This minibinder of 93 residues is designed against an HMA domain-containing protein from Bacteroidota, possibly just one domain of it. The structures are computed, and every verdict rests on prediction rather than measured affinity.

Target sequence: MKNYLLCFLLFSLISCNSTYDKNAKGLNNLLQNFNTSIPSEDHLYIIIPTFSCLGCVQKALIRLNDLLTETDKPNITIVYQKIDIDLSPFTHKATLYCDSDYSIDRLPFSVANLTFIKTKKGKINEIQSVNIENIDQVVSPGIIFEIRKSD

Starting design: EPSSEEERRKKKMLEELLKDFKNIAKKIEEVAERMKELIEEKKKVENSPDPNDPEDKEKIEELEEEIQIARRRLKKGSKQMAEVLEEIIELLQ

Computed backbone of the complex, before any changes:
Amino acid sequence: MKNYLLCFLLFSLISCNSTYDKNAKGLNNLLQNFNTSIPSEDHLYIIIPTFSCLGCVQKALIRLNDLLTETDKPNITIVYQKIDIDLSPFTHKATLYCDSDYSIDRLPFSVANLTFIKTKKGKINEIQSVNIENIDQVVSPGIIFEIRKSD
Amino acid sequence: EPSSEEERRKKKMLEELLKDFKNIAKKIEEVAERMKELIEEKKKVENSPDPNDPEDKEKIEELEEEIQIARRRLKKGSKQMAEVLEEIIELLQ
Repeated sequence: MKNYLLCFLLFSLISCNSTYDKNAKGLNNLLQNFNTSIPSEDHLYIIIPTFSCLGCVQKALIRLNDLLTETDKPNITIVYQKIDIDLSPFTHKATLYCDSDYSIDRLPFSVANLTFIKTKKGKINEIQSVNIENIDQVVSPGIIFEIRKSD
Repeated sequence: EPSSEEERRKKKMLEELLKDFKNIAKKIEEVAERMKELIEEKKKVENSPDPNDPEDKEKIEELEEEIQIARRRLKKGSKQMAEVLEEIIELLQ
């Protein structure tokens, strides 16, 4: 009886963690289509909707790939829709999910272009739309240190 | 030499922006055609002999949700196309 109550309280704390975050719930709903959820480790989600600027996506992915070495094992997941982009460089550097069910379009926050989502302790820490003006700032060496150094 | 390099960069950027504009427009057209197909299918189900058939009601609800998703995607596509157009205009000034 005491152990059951403790398990319920721990489950309740996880469910009500400090503040309600509908955006994190929405991302978890998307990830359920791939039988996963936001991990407790720091993680980078790269969302590539159909209407993304191809030049921006290509430049961002090339820059990210150049920042990654063969020995890096970063916590990166790429969720992409139908788009004319080559993701083969990332088959061993990231988890790749094809969004054929338009789950990106059901998120409670708008994702119209290439978007980076940083998570920490199962919560969304940052949502950044990536464009020509901010590619070099967003896709920088610091991003690798943030996600690689997670245990 | 710096001005020649800058002109080459502008021309390449313009070419990339025009390609992006064309690709976005093509994708918008595909979503619009899909939405037209969904609306036509919904009308066919609504005009069936038994409009209160539970299976037909469920199908109508599914089609309506797909239509709403297509509308959200068209709104996103229009926003992206406008942004690319603004970049093209700024580059040509």

Two binder helices face the target. On helix 1, D20 and N23 meet target C53 and L54, while K27 and I28 rest on target F51. On helix 2, E65 pairs with target R106, R72, R73 and K76 gather around target D105, and Q80 lies against target F51, A112 and N113. Each trial mutates the binder and is compared with the parent sequence, the best design so far.

Trial 1. Is R73→H bad news for binding?

Prediction: Yes, it is bad news. Arginine hydrogen-bonds to target T50, leans on Y102 and forms a salt bridge with D105. Histidine is shorter and mostly neutral, so it probably cannot span these partners, and no reliable binding pose emerges.

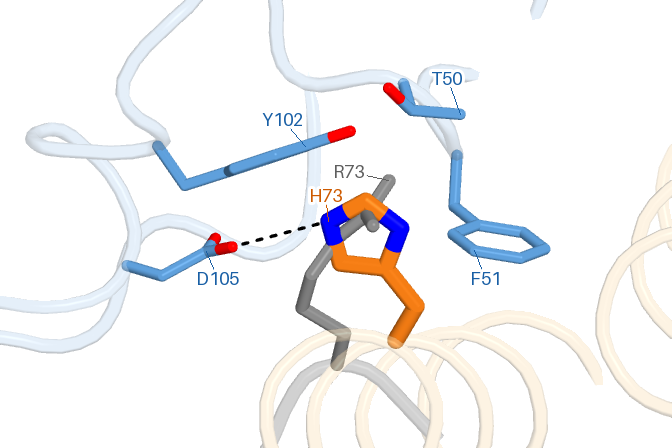
R73→H beside target T50, F51, Y102 and D105, with the old side chain gray, the new one orange and target residues blue. The close-ups each come from a single predicted structure, whose polar contacts are dashed; some don't hold up in repeat predictions, and the text doesn't count them.

Trial 2. Do K76→I and Q80→Y together damage the interface?

Prediction: Yes, binding likely suffers. K76 pairs with target D105 and hydrogen-bonds to the V111 backbone, neither of which an isoleucine side chain can do. Tyrosine may also crowd the space beside target F51. The variant's placement is uncertain, and either mutation could be responsible.

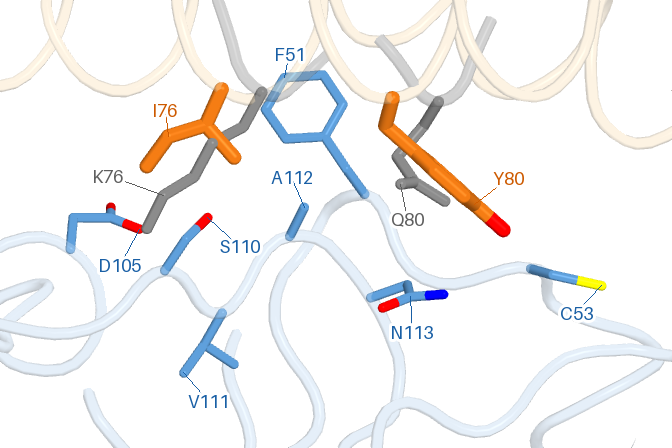
K76→I and Q80→Y with target F51, C53, D105 and S110 to N113.

Trial 3. Is K27→I a gain, a loss or a wash?

Prediction: A loss. Lysine lies along target T50 and F51, close to the like-charged K82. Isoleucine removes that possible repulsion but yields no dependable pose, suggesting that lysine's reach or charged tip matters more.

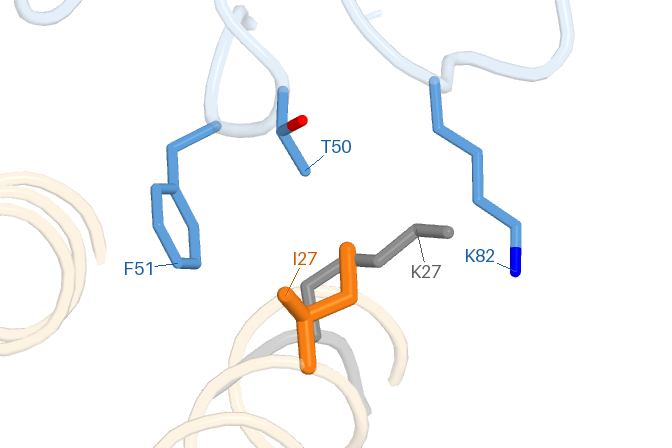
K27→I with target T50, F51 and K82.

Trial 4. How would binding shift with R73→F and Q80→F?

Prediction: It would likely weaken. Phenylalanines might seem good partners for target Y102 and F51, but they replace flexible, polar side chains with rigid rings. The binder finds no convincing position, and the two effects cannot be separated.

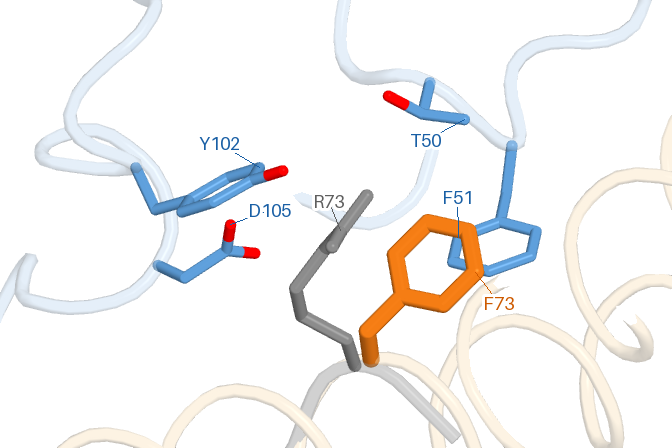
R73→F, laid onto the parent's pose, with target T50, F51, Y102 and D105.

Trial 5. Should we keep, cut or be indifferent to R72→N with R73→G?

Prediction: Cut; binding worsens. R72 hydrogen-bonds to the backbone of target D105, which asparagine may be too short to reach. Glycine removes the side chain at 73 and may loosen helix 2. How this variant would sit is unresolved.

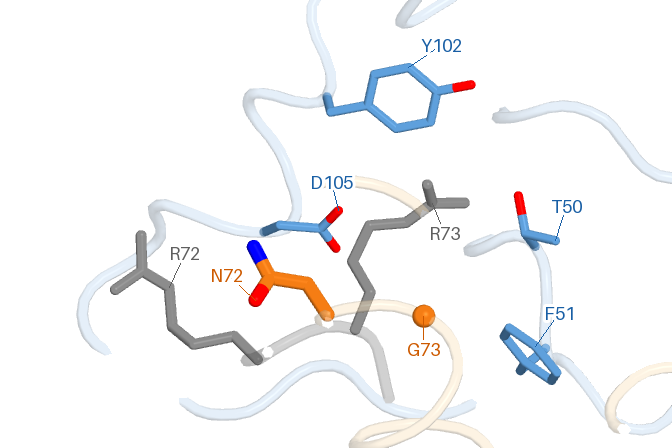
R72→N and R73→G with target T50, F51, Y102 and D105.

Trial 6. Is there any binding penalty from N23→D?

Prediction: None; it is a bonus. Aspartate touches target L54 just as asparagine does, so the local contact does not explain the gain. One helical turn away, binder K27 acquires a hydrogen bond to the backbone of target T50, perhaps because the new negative charge helps orient it. N23→D joins the parent sequence.

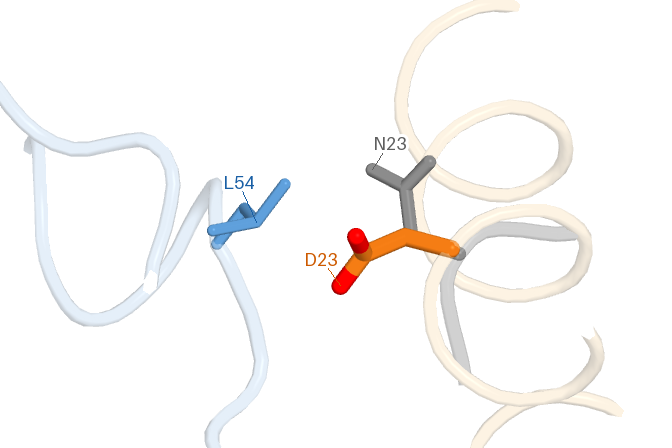
N23→D with target L54.

Trial 7. With D23 in place, is R73→H bad news?

Prediction: Yes, very bad news. In this parent, arginine still lies against target Y102 and pairs with D105. Histidine again leaves the pose in doubt, so it appears a poor substitute in both backgrounds.

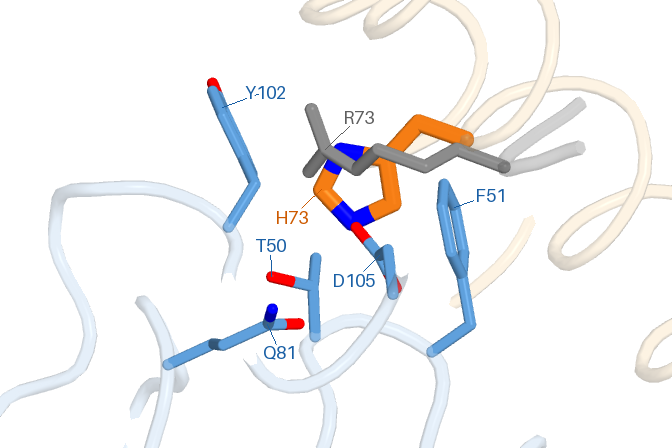
R73→H with target T50, F51, Q81, Y102 and D105.

Trial 8. Do K27→Y and Q80→E damage the interface?

Prediction: Yes, binding likely suffers badly. Tyrosine replaces the lysine that bonds to the backbone of target T50, while glutamate puts a negative charge against target F51, A112 and N113. Either could explain why no trustworthy complex forms.

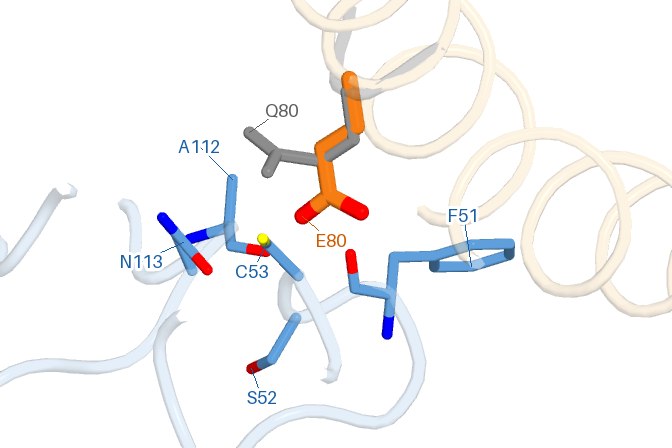
Q80→E, laid onto the parent's pose, with target F51, S52, C53, A112 and N113.

Trial 9. Is D20→T with E30→G a gain, a loss or a wash?

Prediction: A large loss. D20 only grazes target C53 to G55, and E30 only grazes target K82, so the contacts hardly explain why the pose becomes unreliable. Glycine and threonine both favor helices weakly and may unsettle helix 1.

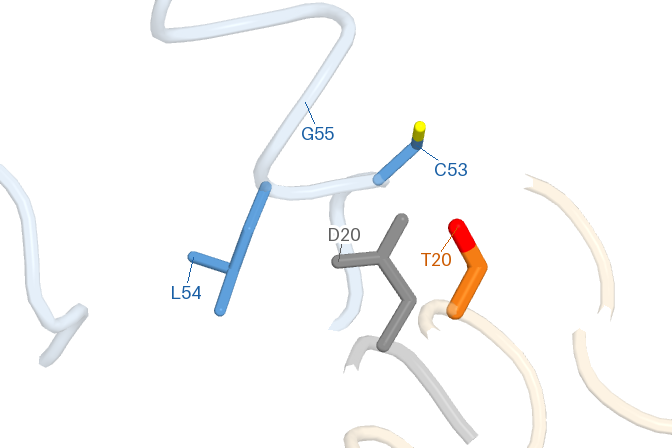
D20→T with target C53, L54 and G55.

Trial 10. How would binding shift with E65→D and R73→L?

Prediction: It would likely weaken. D65 turns a faint contact with target R106 into a salt bridge, and L73 nestles against target F51, Y102 and D105. However, leucine cannot pair with D105, binder K76 loses its packing on target V111 and A112, and binder R72 comes near the like-charged R106. These costs seem to outweigh the new contacts.

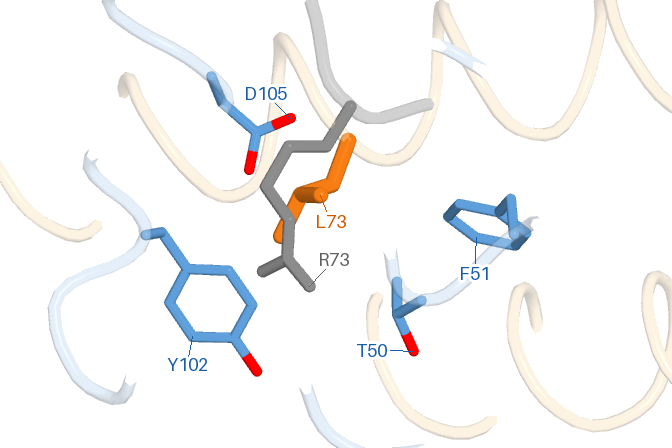
R73→L with target T50, F51, Y102 and D105.

Trial 11. What is the call on R73→K with K76→V: keep, cut or indifferent?

Prediction: Cut; binding worsens sharply, with no secure pose. Lysine keeps the charge at 73 but lacks arginine's flat tip to lay against target Y102. Valine cannot reproduce K76's bonds to target D105 and V111. The pairing leaves open whether lysine alone would be tolerated.

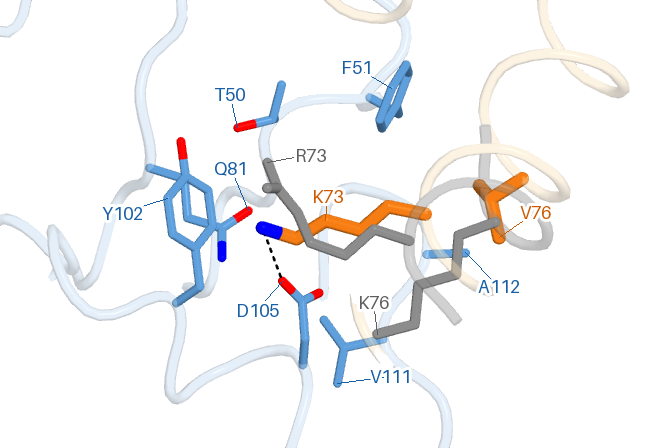
R73→K and K76→V with target T50, F51, Q81, Y102, D105, V111 and A112.

Trial 12. Is there any penalty from D20→T with E65→H?

Prediction: Yes, a penalty. T20 settles against target C53, H65 brushes target D101 instead of R106, and the binder shifts. Binder M13, E16 and I69 gain contacts, but I28 leaves target F51, and R72 and R73 loosen their hold on target D105. The exchange appears unfavorable.

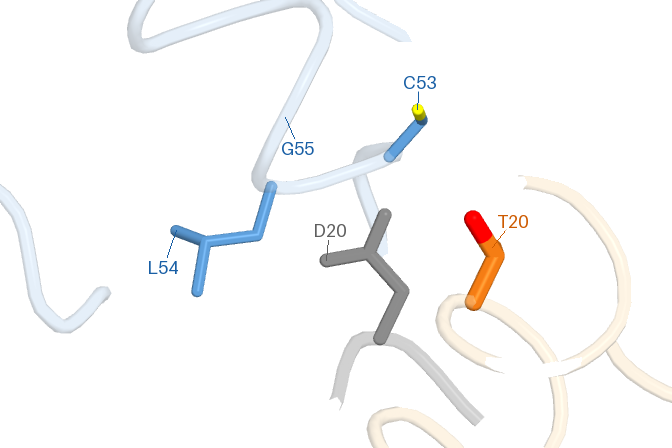
D20→T with target C53, L54 and G55.

Trial 13. Is K27→E bad news for binding?

Prediction: Yes, very bad news. Glutamate might attract target K82, but it cannot donate lysine's hydrogen bond to the T50 backbone, and no clear pose results. Like the isoleucine trial, this suggests a need for a long side chain with a positive tip.

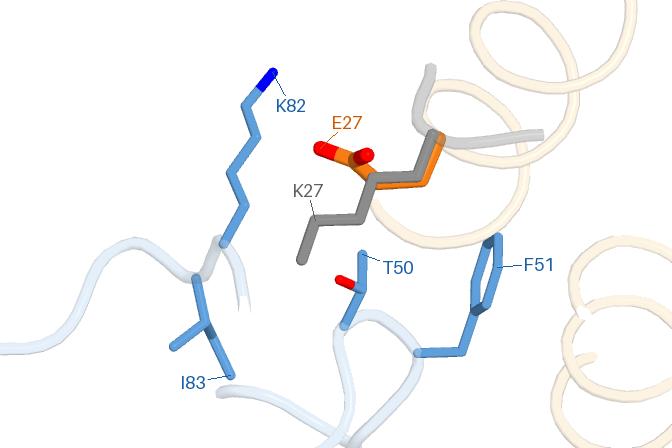
K27→E with target T50, F51, K82 and I83.

Trial 14. Does R34→E damage the interface?

Prediction: No, binding likely holds about level. R34 has no lasting target contact, and glutamate merely skims target Y102. Binder R73 trades its salt bridge with target D105 for a hydrogen bond to Y102, apparently an even swap. The parent sequence stays unchanged.

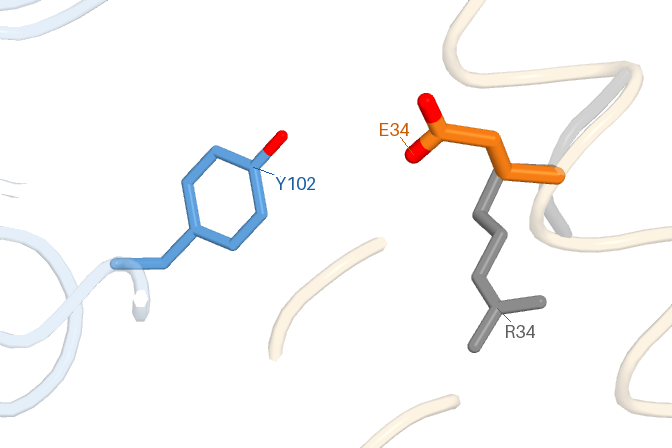
R34→E with target Y102.

Trial 15. Is K79→E with Q80→R a gain, a loss or a wash?

Prediction: A large gain. Position 79, previously without a steady partner, now hydrogen-bonds to target S110. R80 preserves glutamine's packing on target F51, A112 and N113 and adds a hydrogen bond to the F51 backbone. These bonds plausibly anchor helix 2, although binder R72 and R73 give up their contacts with target D105. Neither mutation can be credited alone, and both enter the parent sequence.

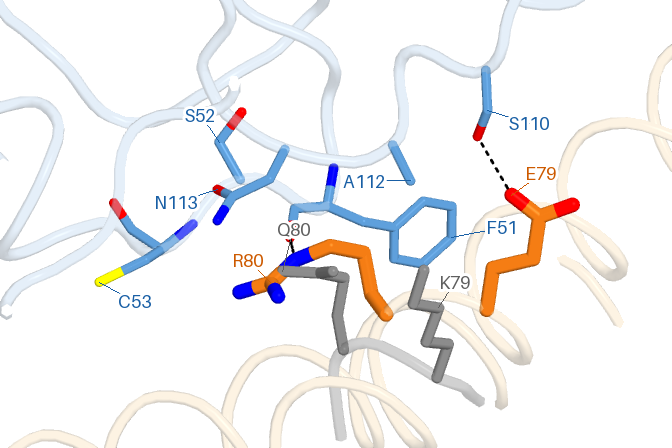
K79→E and Q80→R with target F51, S52, C53, S110, A112 and N113.

Trial 16. How would binding shift with E16→F and A70→V?

Prediction: It would probably strengthen. E16 has no stable target contact in the parent, whereas phenylalanine covers target C53, G55, C56 and I132, a largely nonpolar patch suited to a ring. Binder M13 moves from target E133 to I132, and K76 gains a hydrogen bond to target S110. Position 70 stays off the interface, so F16 is the likelier cause, though it is not tested alone. Both mutations are kept.

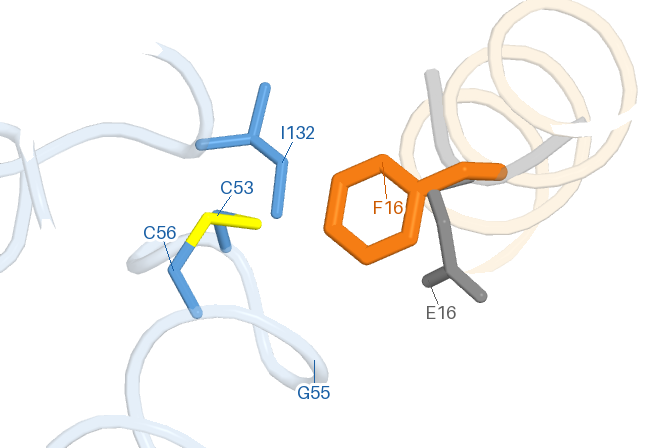
E16→F with target C53, G55, C56 and I132.

The best design overall carries E16→F, N23→D, A70→V, K79→E and Q80→R. It is predicted to bind far better than the starting design, and its interface is modelled with confidence.

Final design: EPSSEEERRKKKMLEFLLKDFKDIAKKIEEVAERMKELIEEKKKVENSPDPNDPEDKEKIEELEEEIQIVRRRLKKGSERMAEVLEEIIELLQ

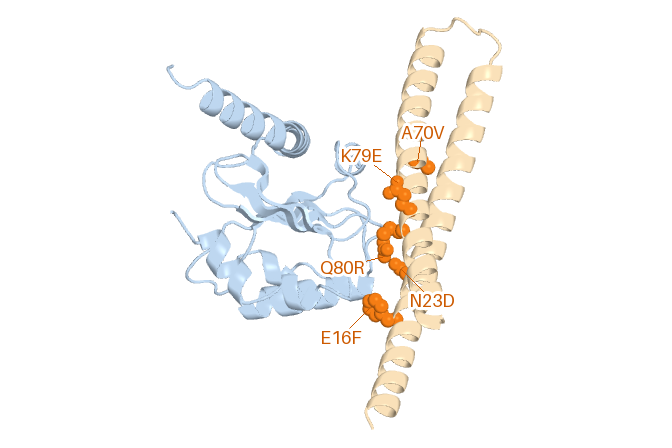
The final complex, with the target pale blue, the binder pale orange and side chains that differ from the start as orange spheres.

For this target, the predictions favor nonpolar cover from binder helix 1: M13 and F16 over the patch around target I132, and I28 on target F51. They also favor aspartate at 23 and a lysine at 27 that reaches the backbone of target T50.

On helix 2, they favor long, positive side chains that both pack and hydrogen-bond: R73 at target Y102, K76 at target D105, S110 and A112, and R80 at target F51, introduced together with E79. The salt bridges to target D105 appear dispensable, since the best design lacks them.

The predictions argue against replacing K27 or R73, even to relieve a like charge or add hydrophobic contact. Branched nonpolar residues at 76, aromatic or acidic residues at 80, threonine at 20 and glycine within the helices also look unpromising, though each is seen only alongside another mutation.